Side-chain requirements of a minibinder for a Tremella mesenterica CoA-binding domain

A binder for this site on the CoA-binding domain-containing protein of Tremella mesenterica has to cover nonpolar side chains while accommodating the polar backbone and charged groups among them. The surface is assembled from helices, strands and loops, and the 94-residue minibinder meets it with its second and third helices. All structures and binding outcomes described here are computer predictions, not measurements.

Target sequence: MSTQSDMLNPAMKSFILAPRFAVIGRILSDPTRFDNKVLRFYLSHSLPVTPIKPQSSPQTPSQISEETIEGLSVLSDIAQLGDITNTAISVIIRPDVGVPMIKRLFTGENQPWGVWFQPGAENEELDKFVKENKLEDKVIYGGPCILRS

Starting binder sequence: SPSGESEEEIAEEVERLIRRFRRLLAELNRLIRELEEEPSEEIRERIERLIEEMKRVARRAKRRGNPEQRRRVRRLVRALILASFRYEDVKERQ

Computed backbone of the complex, before any changes:
């Protein structure tokens, strides 16, 4: 049987139709790294996108939002995004950081438009969470890469 | 380079770019359907060149367009992305 995260599934179609996007990455500023390339995917298609570099500790004052990447202000916390229901989120960060963050988002009052975990950002915990909560229509994982060609 | 272009001249150029993008998108969809019926490296190469040309057209239209035109371009770019996803799916099945 084909996997539920195979090509051109309904979640991928819905994802790209979002009014705006966010990219969660570790560095985001280095053009040789995958997280920057995903950010540049949105920029190359002239789509509105916000880079997010989460911190591992709740030291909010030290999160300094003065950083810019590609002329975009960088957020330090996904909670700083407004209007999450209209935001589709690309995740390119270690699963032990990204997966709990997204799980918390889905248990909140407002759910994101969609979430795309790029290869390397997912784990068994995510797979279990998606299946148990029937989120296959909103969460893309298991291999598909937004950078196609 | 024409300096001193009026807002009207710029808007007309952007409308021409949008029309060109729509024609290219229609051609792209036709080529993808043809590839789906019969594998062809020549058609794959044409599709890839067409996608890159469409990106260039969209970038110019976005840079020069007014807010309403830029919204239309963004919608068309989403159609391009979805067509690109379909193309990748067709390639993998072959």
């Amino acid at each position: 049987m084909s996997t539920q995260s195979d090509m051109l599934n309904p979640a991928m179609k819905s994802f790209i139709l979002a009014p705006r996007f966010a990219v969660i990455g570790r560095i985001l500023s280095d053009p040789t790294r995958f997280d920057n390339k995903v950010l540049r995917f949105y920029l190359s298609h002239s789509l509105p996108v916000t880079p997010i570099k989460p911190q591992s500790s709740p030291q909010t004052p030290s999160q300094i939002s003065e950083e810019t990447i590609e002329g975009l202000s960088v957020l330090s916390d996904i909670a700083q995004l407004g209007d999450i229901t209209n935001t589709a989120i690309s995740v390119i960060i270690r699963p032990d950081v990204g997966v709990p963050m997204i799980k918390r988002l889905f248990t909140g009052e407002n759910q994101p438009w969609g979430v795309w975990f790029q290869p390397g950002a997912e784990n068994e915990e995510l797979d279990k969470f998606v299946k148990e909560n029937k989120l296959e229509d909103k969460v893309i994982y298991g291999g598909p890469c937004i950078l196609r060609s | 380079s024409p300096s001193g272009e009026s807002e009207e001249e710029i808007a007309e150029e952007v409308e021409r770019l949008i029309r060109r993008f729509r024609r290219l998108l229609a051609e792209l969809n036709r080529l993808i359907r043809e590839l789906e019926e019969e594998p062809s490296e020549e058609i794959r190469e044409r599709i890839e060149r067409l996608i890159e040309e469409m990106k260039r057209v969209a970038r110019r239209a976005k840079r020069r367009g007014n807010p309403e035109q830029r919204r239309r371009v963004r919608r068309l770019v989403r159609a391009l992305i979805l067509a690109s996803f379909r193309y990748e799916d067709v390639k993998e099945r072959q």

In the starting complex, binder Lys55 and Lys62 on helix 2 lie against target His45 and Ser46, respectively. On helix 3, Val77 meets target His45, Arg78 reaches the target segment from Ile16 to Ala18, and Ile81 and Leu82 flank target Ile16. Further along, binder Phe85 sits among target Leu8, Met12, Trp116, Ile146 and Arg148. All mutations are in the binder, and each variant is compared with the parent, the best design up to that point.

Lys62Thr with Asp89Met leaves predicted binding essentially unchanged. Threonine still rests against target Ser46 but lacks the lysine's hydrogen bond to its backbone. On helix 3, methionine settles against target Leu8, whereas aspartate only grazed Leu8 and Arg148. Both changes may be minor, or they may offset each other. The starting design remains the parent.

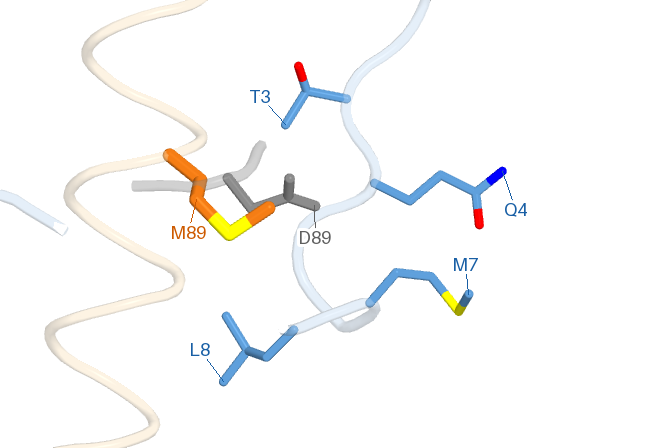
Asp89Met is shown near target Thr3, Gln4, Met7 and Leu8, with the old side chain in gray, the new one in orange and target residues in blue. Throughout, dashed lines are the polar contacts of just the one model drawn; some don't hold up in repeat predictions, and the text doesn't count them.

Arg74Thr with Arg78Glu is predicted to diminish binding sharply. Arg74 only brushes target Ser46 and Pro48, but Arg78 lies along Ile16 and Leu17 and hydrogen-bonds to the backbone of Ile16 and Ala18. The variant cannot be placed reliably on the target. A carboxylate cannot donate hydrogen bonds to backbone carbonyls, making Glu78 the likelier cause, although the pair does not isolate it.

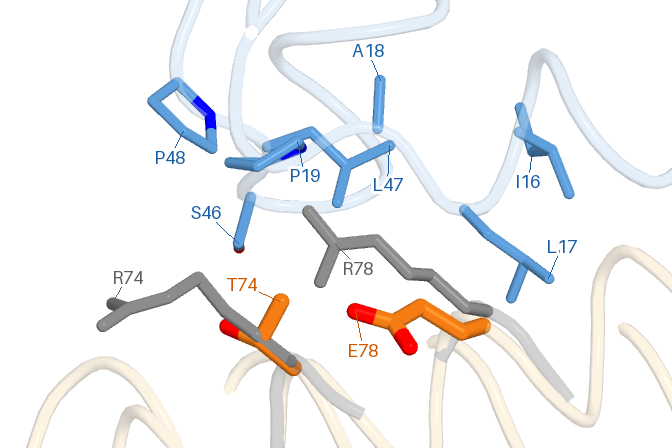
Arg78Glu and Arg74Thr are overlaid on the parent's pose beside target Ile16 to Pro19 and Ser46 to Pro48.

Lys62Arg has no appreciable effect on predicted binding. Arginine keeps the charge and the contact with target Ser46, but not the backbone hydrogen bond. That bond therefore seems to contribute little, and the parent stays as it is.

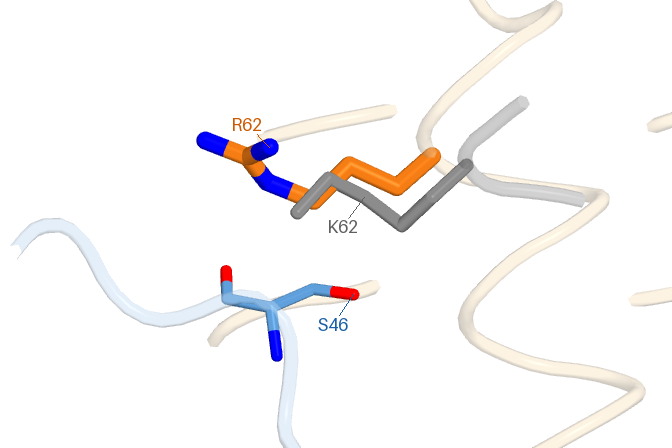
Lys62Arg is shown next to target Ser46.

Asp89Trp is predicted to diminish binding greatly. It replaces a small acid at the fringe of target Leu8 and Arg148 with a large, rigid indole, and no dependable bound arrangement emerges. Since flexible methionine was tolerated here alongside Lys62Thr, shape may be a greater obstacle than the loss of charge.

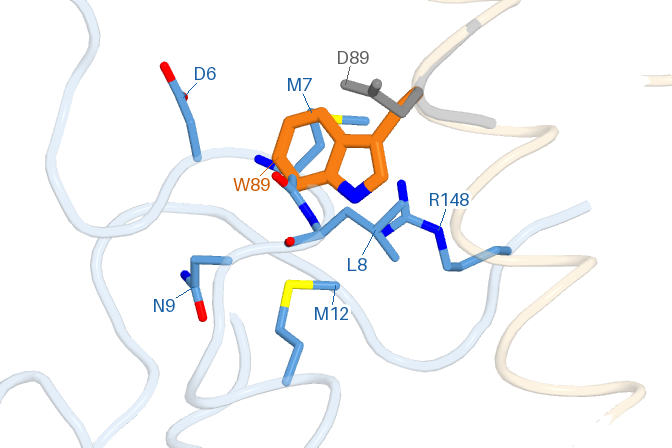
Asp89Trp is superimposed on the parent's pose near target Asp6, Met7, Leu8, Met12 and Arg148.

Asp89Phe is also predicted to diminish binding, though less severely than tryptophan. The aspartate's marginal contacts again give way to an uncertain placement, so no specific clash can be identified. The two results suggest that this edge accommodates aromatic rings poorly. Neither mutation is kept.

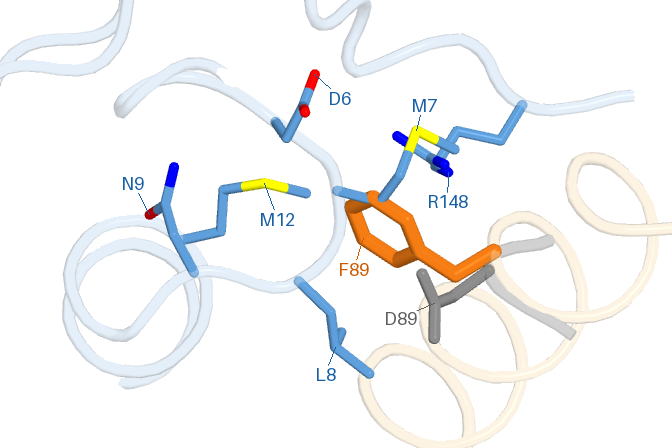
Asp89Phe is superimposed on the parent's pose near target Asp6, Met7, Leu8, Met12 and Arg148.

Arg74Tyr is predicted to boost binding. Where arginine made only glancing contact, tyrosine rests against target Pro48, and an aromatic face is a good partner for a proline ring. Binder Lys55 also gains contact with target Ser44, and binder Val77 with target Leu47, so the benefit may partly reflect closer seating along this stretch. This variant becomes the parent.

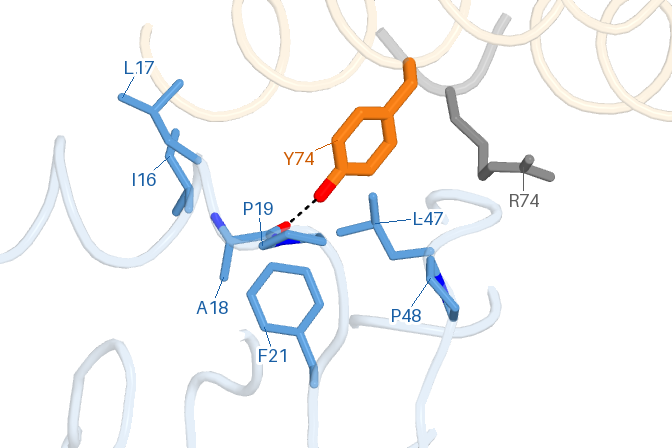
Arg74Tyr is shown with target Ile16 to Pro19, Phe21, Leu47 and Pro48.

Combining Tyr74Ile with Arg78Val is predicted to diminish binding substantially. Ile74 has no persistent contact in place of the tyrosine's with target Pro48. Val78 still touches target Ile16 and Leu17 but cannot supply the hydrogen bonds that Arg78 makes to their backbone in this parent. Binder Val77 also loses target Leu47, while binder Lys55 gains a hydrogen bond to target Ser44. Nonpolar contact alone may be insufficient at position 78, though either mutation could contribute.

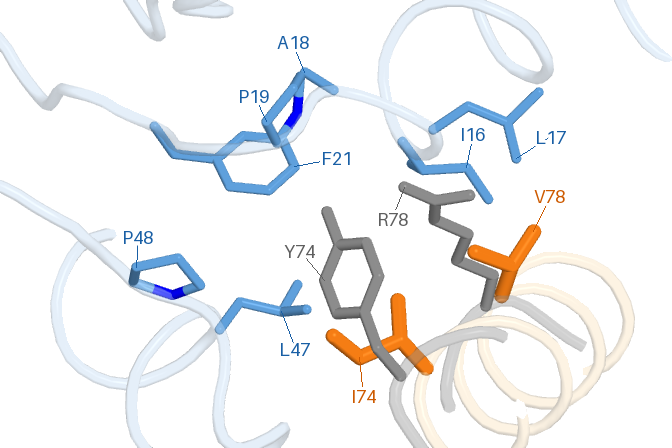
Arg78Val and Tyr74Ile are shown with target Ile16 to Pro19, Phe21, Leu47 and Pro48.

With Lys62Phe and Arg78Thr, a large drop in binding is predicted. In the parent, Lys62 simply leans on target Ser46, while Arg78 engages both the side chains and backbone of Ile16 and Leu17. The variant's position on the target is unresolved. Threonine is probably too short to substitute for arginine, but a penalty from Phe62 cannot be excluded.

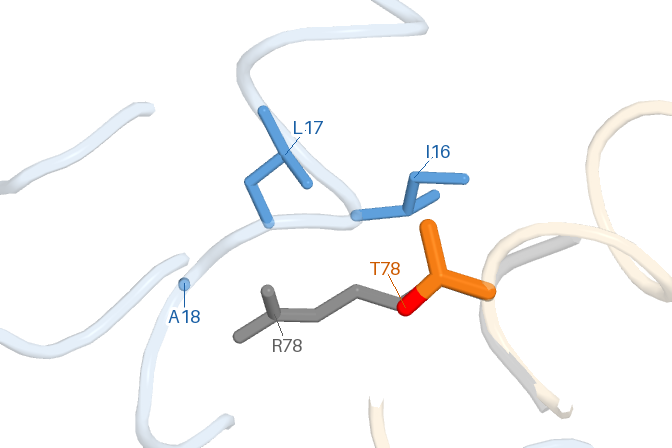
Arg78Thr is overlaid on the parent's pose beside target Ile16, Leu17 and Ala18.

Tyr74Val with Glu88Ser leaves predicted binding about level with the parent. Valine gives up target Pro48 and only skims Leu47. Ser88 preserves the glutamate's contact with target Arg148 and adds a hydrogen bond to its backbone. That bond may compensate for the missing ring, or tyrosine may be one of several acceptable residues at 74. The parent keeps Tyr74 and Glu88.

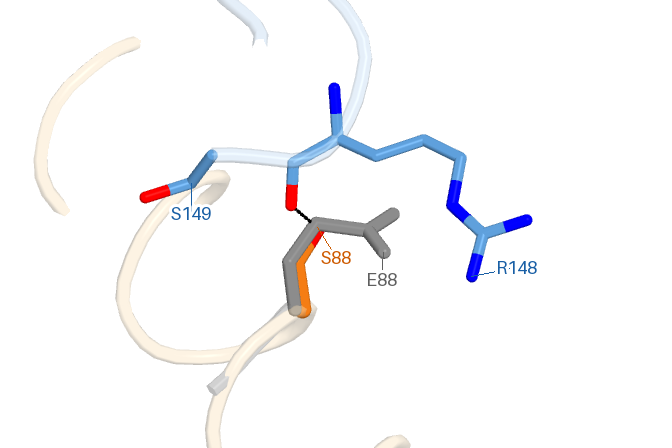
Glu88Ser is shown beside target Arg148 and Ser149.

Arg78Lys is predicted to boost binding strongly. Lysine retains the contacts with target Ile16 and Leu17, but the backbone hydrogen bonds shift from Ile16 and Leu17 to Leu17 and Ala18, where a target helix gives way to a loop. Carbonyls at a helix end often lack partners, and the compact ammonium group may fit them better than a broad, flat guanidinium. Binder Lys55 loses its contact with target Ser44. Lys78 is carried forward in the new parent.

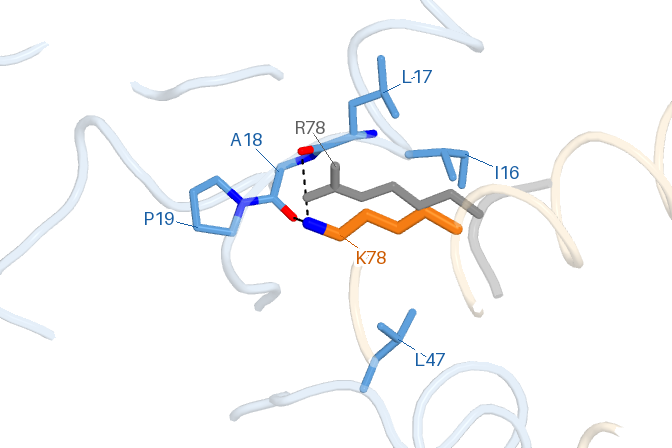
Arg78Lys is shown with target Ile16, Leu17, Ala18, Pro19 and Leu47.

Phe85Trp makes little difference to predicted binding. Tryptophan keeps this parent's contacts with target Leu8, Ile16, Trp116 and Arg148, reaches Met12, and hydrogen-bonds to the backbone of Ile146. This largely nonpolar patch appears to accept either ring, and the contacts do not explain why the additions bring no gain. Phe85 is retained.

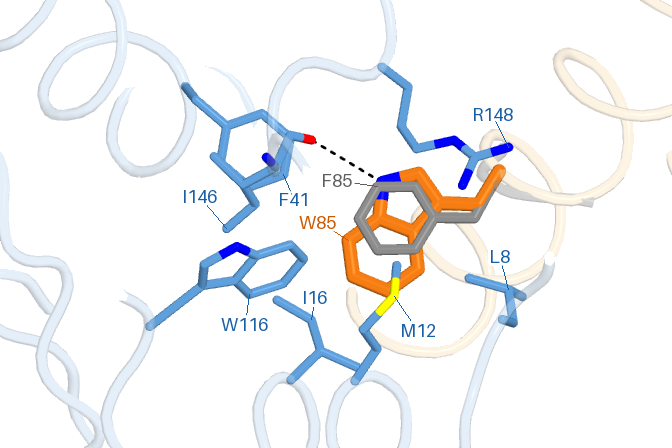
Phe85Trp is shown among target Leu8, Met12, Ile16, Phe41, Trp116, Ile146 and Arg148.

Lys78Glu together with Asp89Glu is predicted to diminish binding severely. The first reverses the charge facing the backbone of target Leu17 and Ala18. The second lengthens a side chain that, in this parent, touches target Met7 and forms a salt bridge with Arg148. No trustworthy complex results. Charge reversal beside carbonyls is the more plausible cause, consistent with the earlier Glu78 variant, although neither tests it alone.

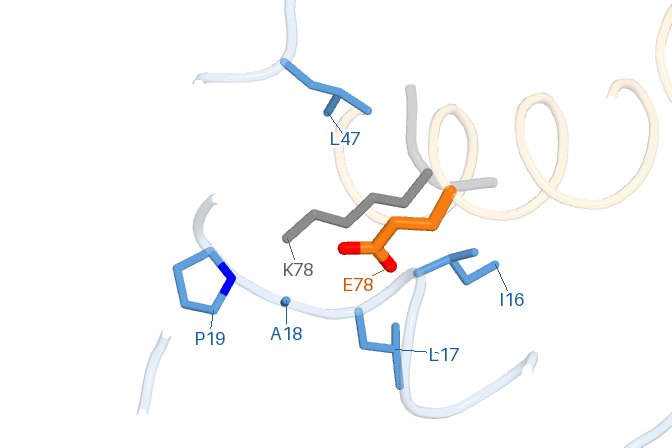
Lys78Glu is shown with target Ile16, Leu17, Ala18, Pro19 and Leu47.

For Lys55Ser, the prediction is a steep decline in binding. Lysine lies against target His45, whereas serine makes no lasting contact with the target. Binder Val77 also loses target Leu47 and binder Asp89 loses target Met7, although binder Tyr74 gains Leu47. Because this is a single mutation, it suggests that the long lysine side chain helps seat the binder as a whole. Lys55 stays.

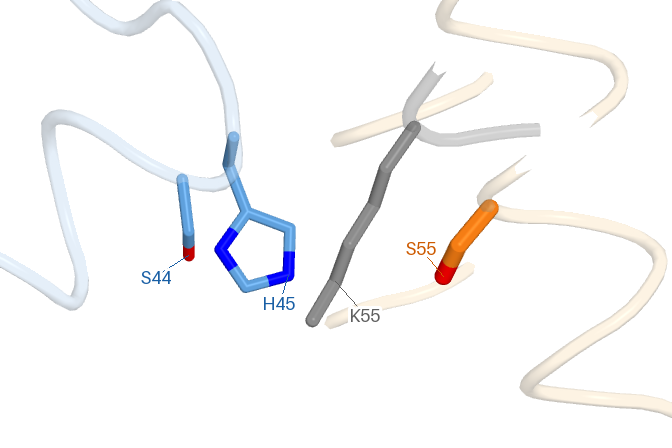
Lys55Ser is shown beside target Ser44 and His45.

Val77Thr with Lys78Arg is predicted to diminish binding by a wide margin. Threonine replaces a valine methyl group with a hydroxyl, keeping target His45 but losing nonpolar Leu47. Arg78 still lies along target Ile16 and Leu17 but bonds to the backbone of Ile16 and Ala18 instead of Leu17 and Ala18. Undoing the favorable lysine mutation could itself account for the decline, so the cost of Thr77 is uncertain.

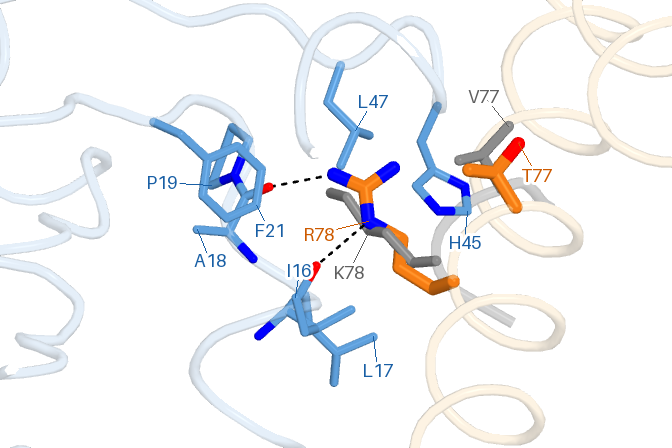
Lys78Arg and Val77Thr are shown with target Ile16 to Pro19, Phe21, His45 and Leu47.

Ile51Lys with Asp89Arg is predicted to boost binding. Position 51, on helix 2, has no sustained target contact before or after. Arg89 gives up the aspartate's salt bridge to target Arg148 and only lightly touches Asp6 and Met7. Binder Phe85 and Glu88 gain contact with target Ser149, and Phe85 leaves Arg148. A flexible cation may suit the neighborhood of Asp6, but the contacts do not clearly explain the gain or assign it to either mutation. Both enter the parent.

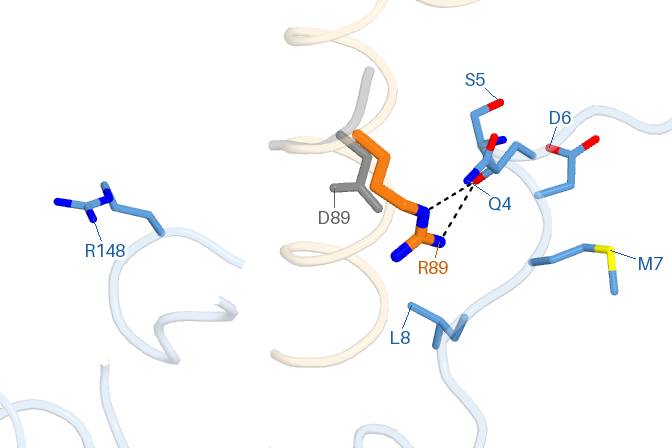
Asp89Arg is shown near target Gln4 to Leu8 and Arg148.

Pairing Lys62Val with Arg86Glu is predicted to boost binding further. Valine touches target Ser46 as lysine did, and position 86 on helix 3 has no stable contact in either this parent or the variant. Elsewhere, binder Phe85 loses target Trp116, and binder Glu92 approaches the similarly charged target Asp6. These changes offer no evident reason for the improvement. The pair is adopted together.

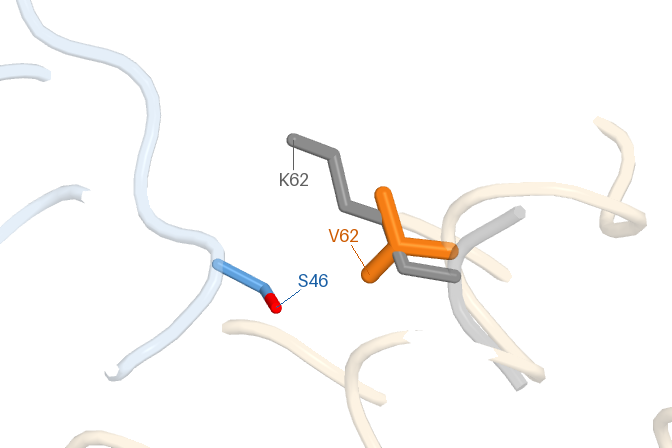
Lys62Val is shown next to target Ser46.

Lys78Phe with Leu80Glu is predicted to diminish binding markedly. In the parent, Lys78 contacts target Ile16, Leu17 and Leu47 and bonds to the backbone of Leu17 and Ala18, while Leu80 just grazes His45. The variant has no well-defined binding position. Phenylalanine cannot donate those hydrogen bonds, and a new charge at 80 may add to the damage. The parent is retained.

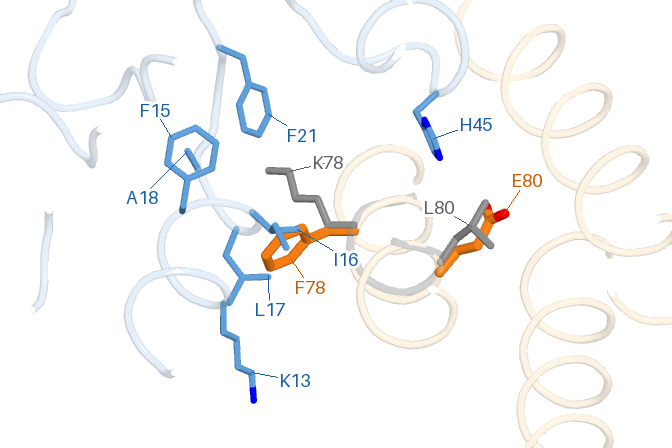
Lys78Phe and Leu80Glu are overlaid on the parent's pose near target Lys13, Phe15 to Ala18, Phe21 and His45.

The best design overall carries Ile51Lys, Lys62Val, Arg74Tyr, Arg78Lys, Arg86Glu and Asp89Arg. It is predicted to bind far better than the starting design, and its interface is modelled with confidence.

Final binder sequence: SPSGESEEEIAEEVERLIRRFRRLLAELNRLIRELEEEPSEEIRERIERLKEEMKRVARRAVRRGNPEQRRRVYRLVKALILASFEYERVKERQ

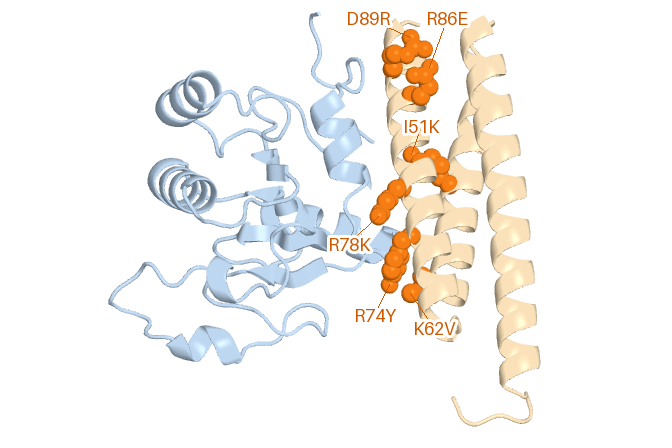
The final complex is shown with the target in pale blue, the binder in pale orange and the side chains that differ from the start as orange spheres.

The predictions favor, above all, lysine at binder position 78, with its carbon chain against target Ile16, Leu17 and Leu47 and its ammonium group at the backbone of Leu17 and Ala18. They also favor a long side chain such as lysine at 55, against target His45. Tyrosine at 74 suits target Leu47 and Pro48, though valine is tolerated alongside Ser88. The nonpolar center comprises binder Val77, Ile81, Leu82 and an aromatic ring at 85, either phenylalanine or tryptophan, which together cover the target from His45 and Leu47 across Ile16 to Leu8, Met12 and Ile146. Positions 81 and 82 are untested, so their role is inferred from contacts alone.

The margins are more permissive. Position 62 accepts varied side chains against target Ser46, and 89 accepts flexible ones, with arginine favored in combination with Lys51. The predictions argue against aromatic rings at 89, shortening Lys55 to serine, and replacing Lys78. Arginine is inferior at that position, and every variant with an acidic, short or aromatic residue there has much weaker predicted binding, although each also carries a second mutation.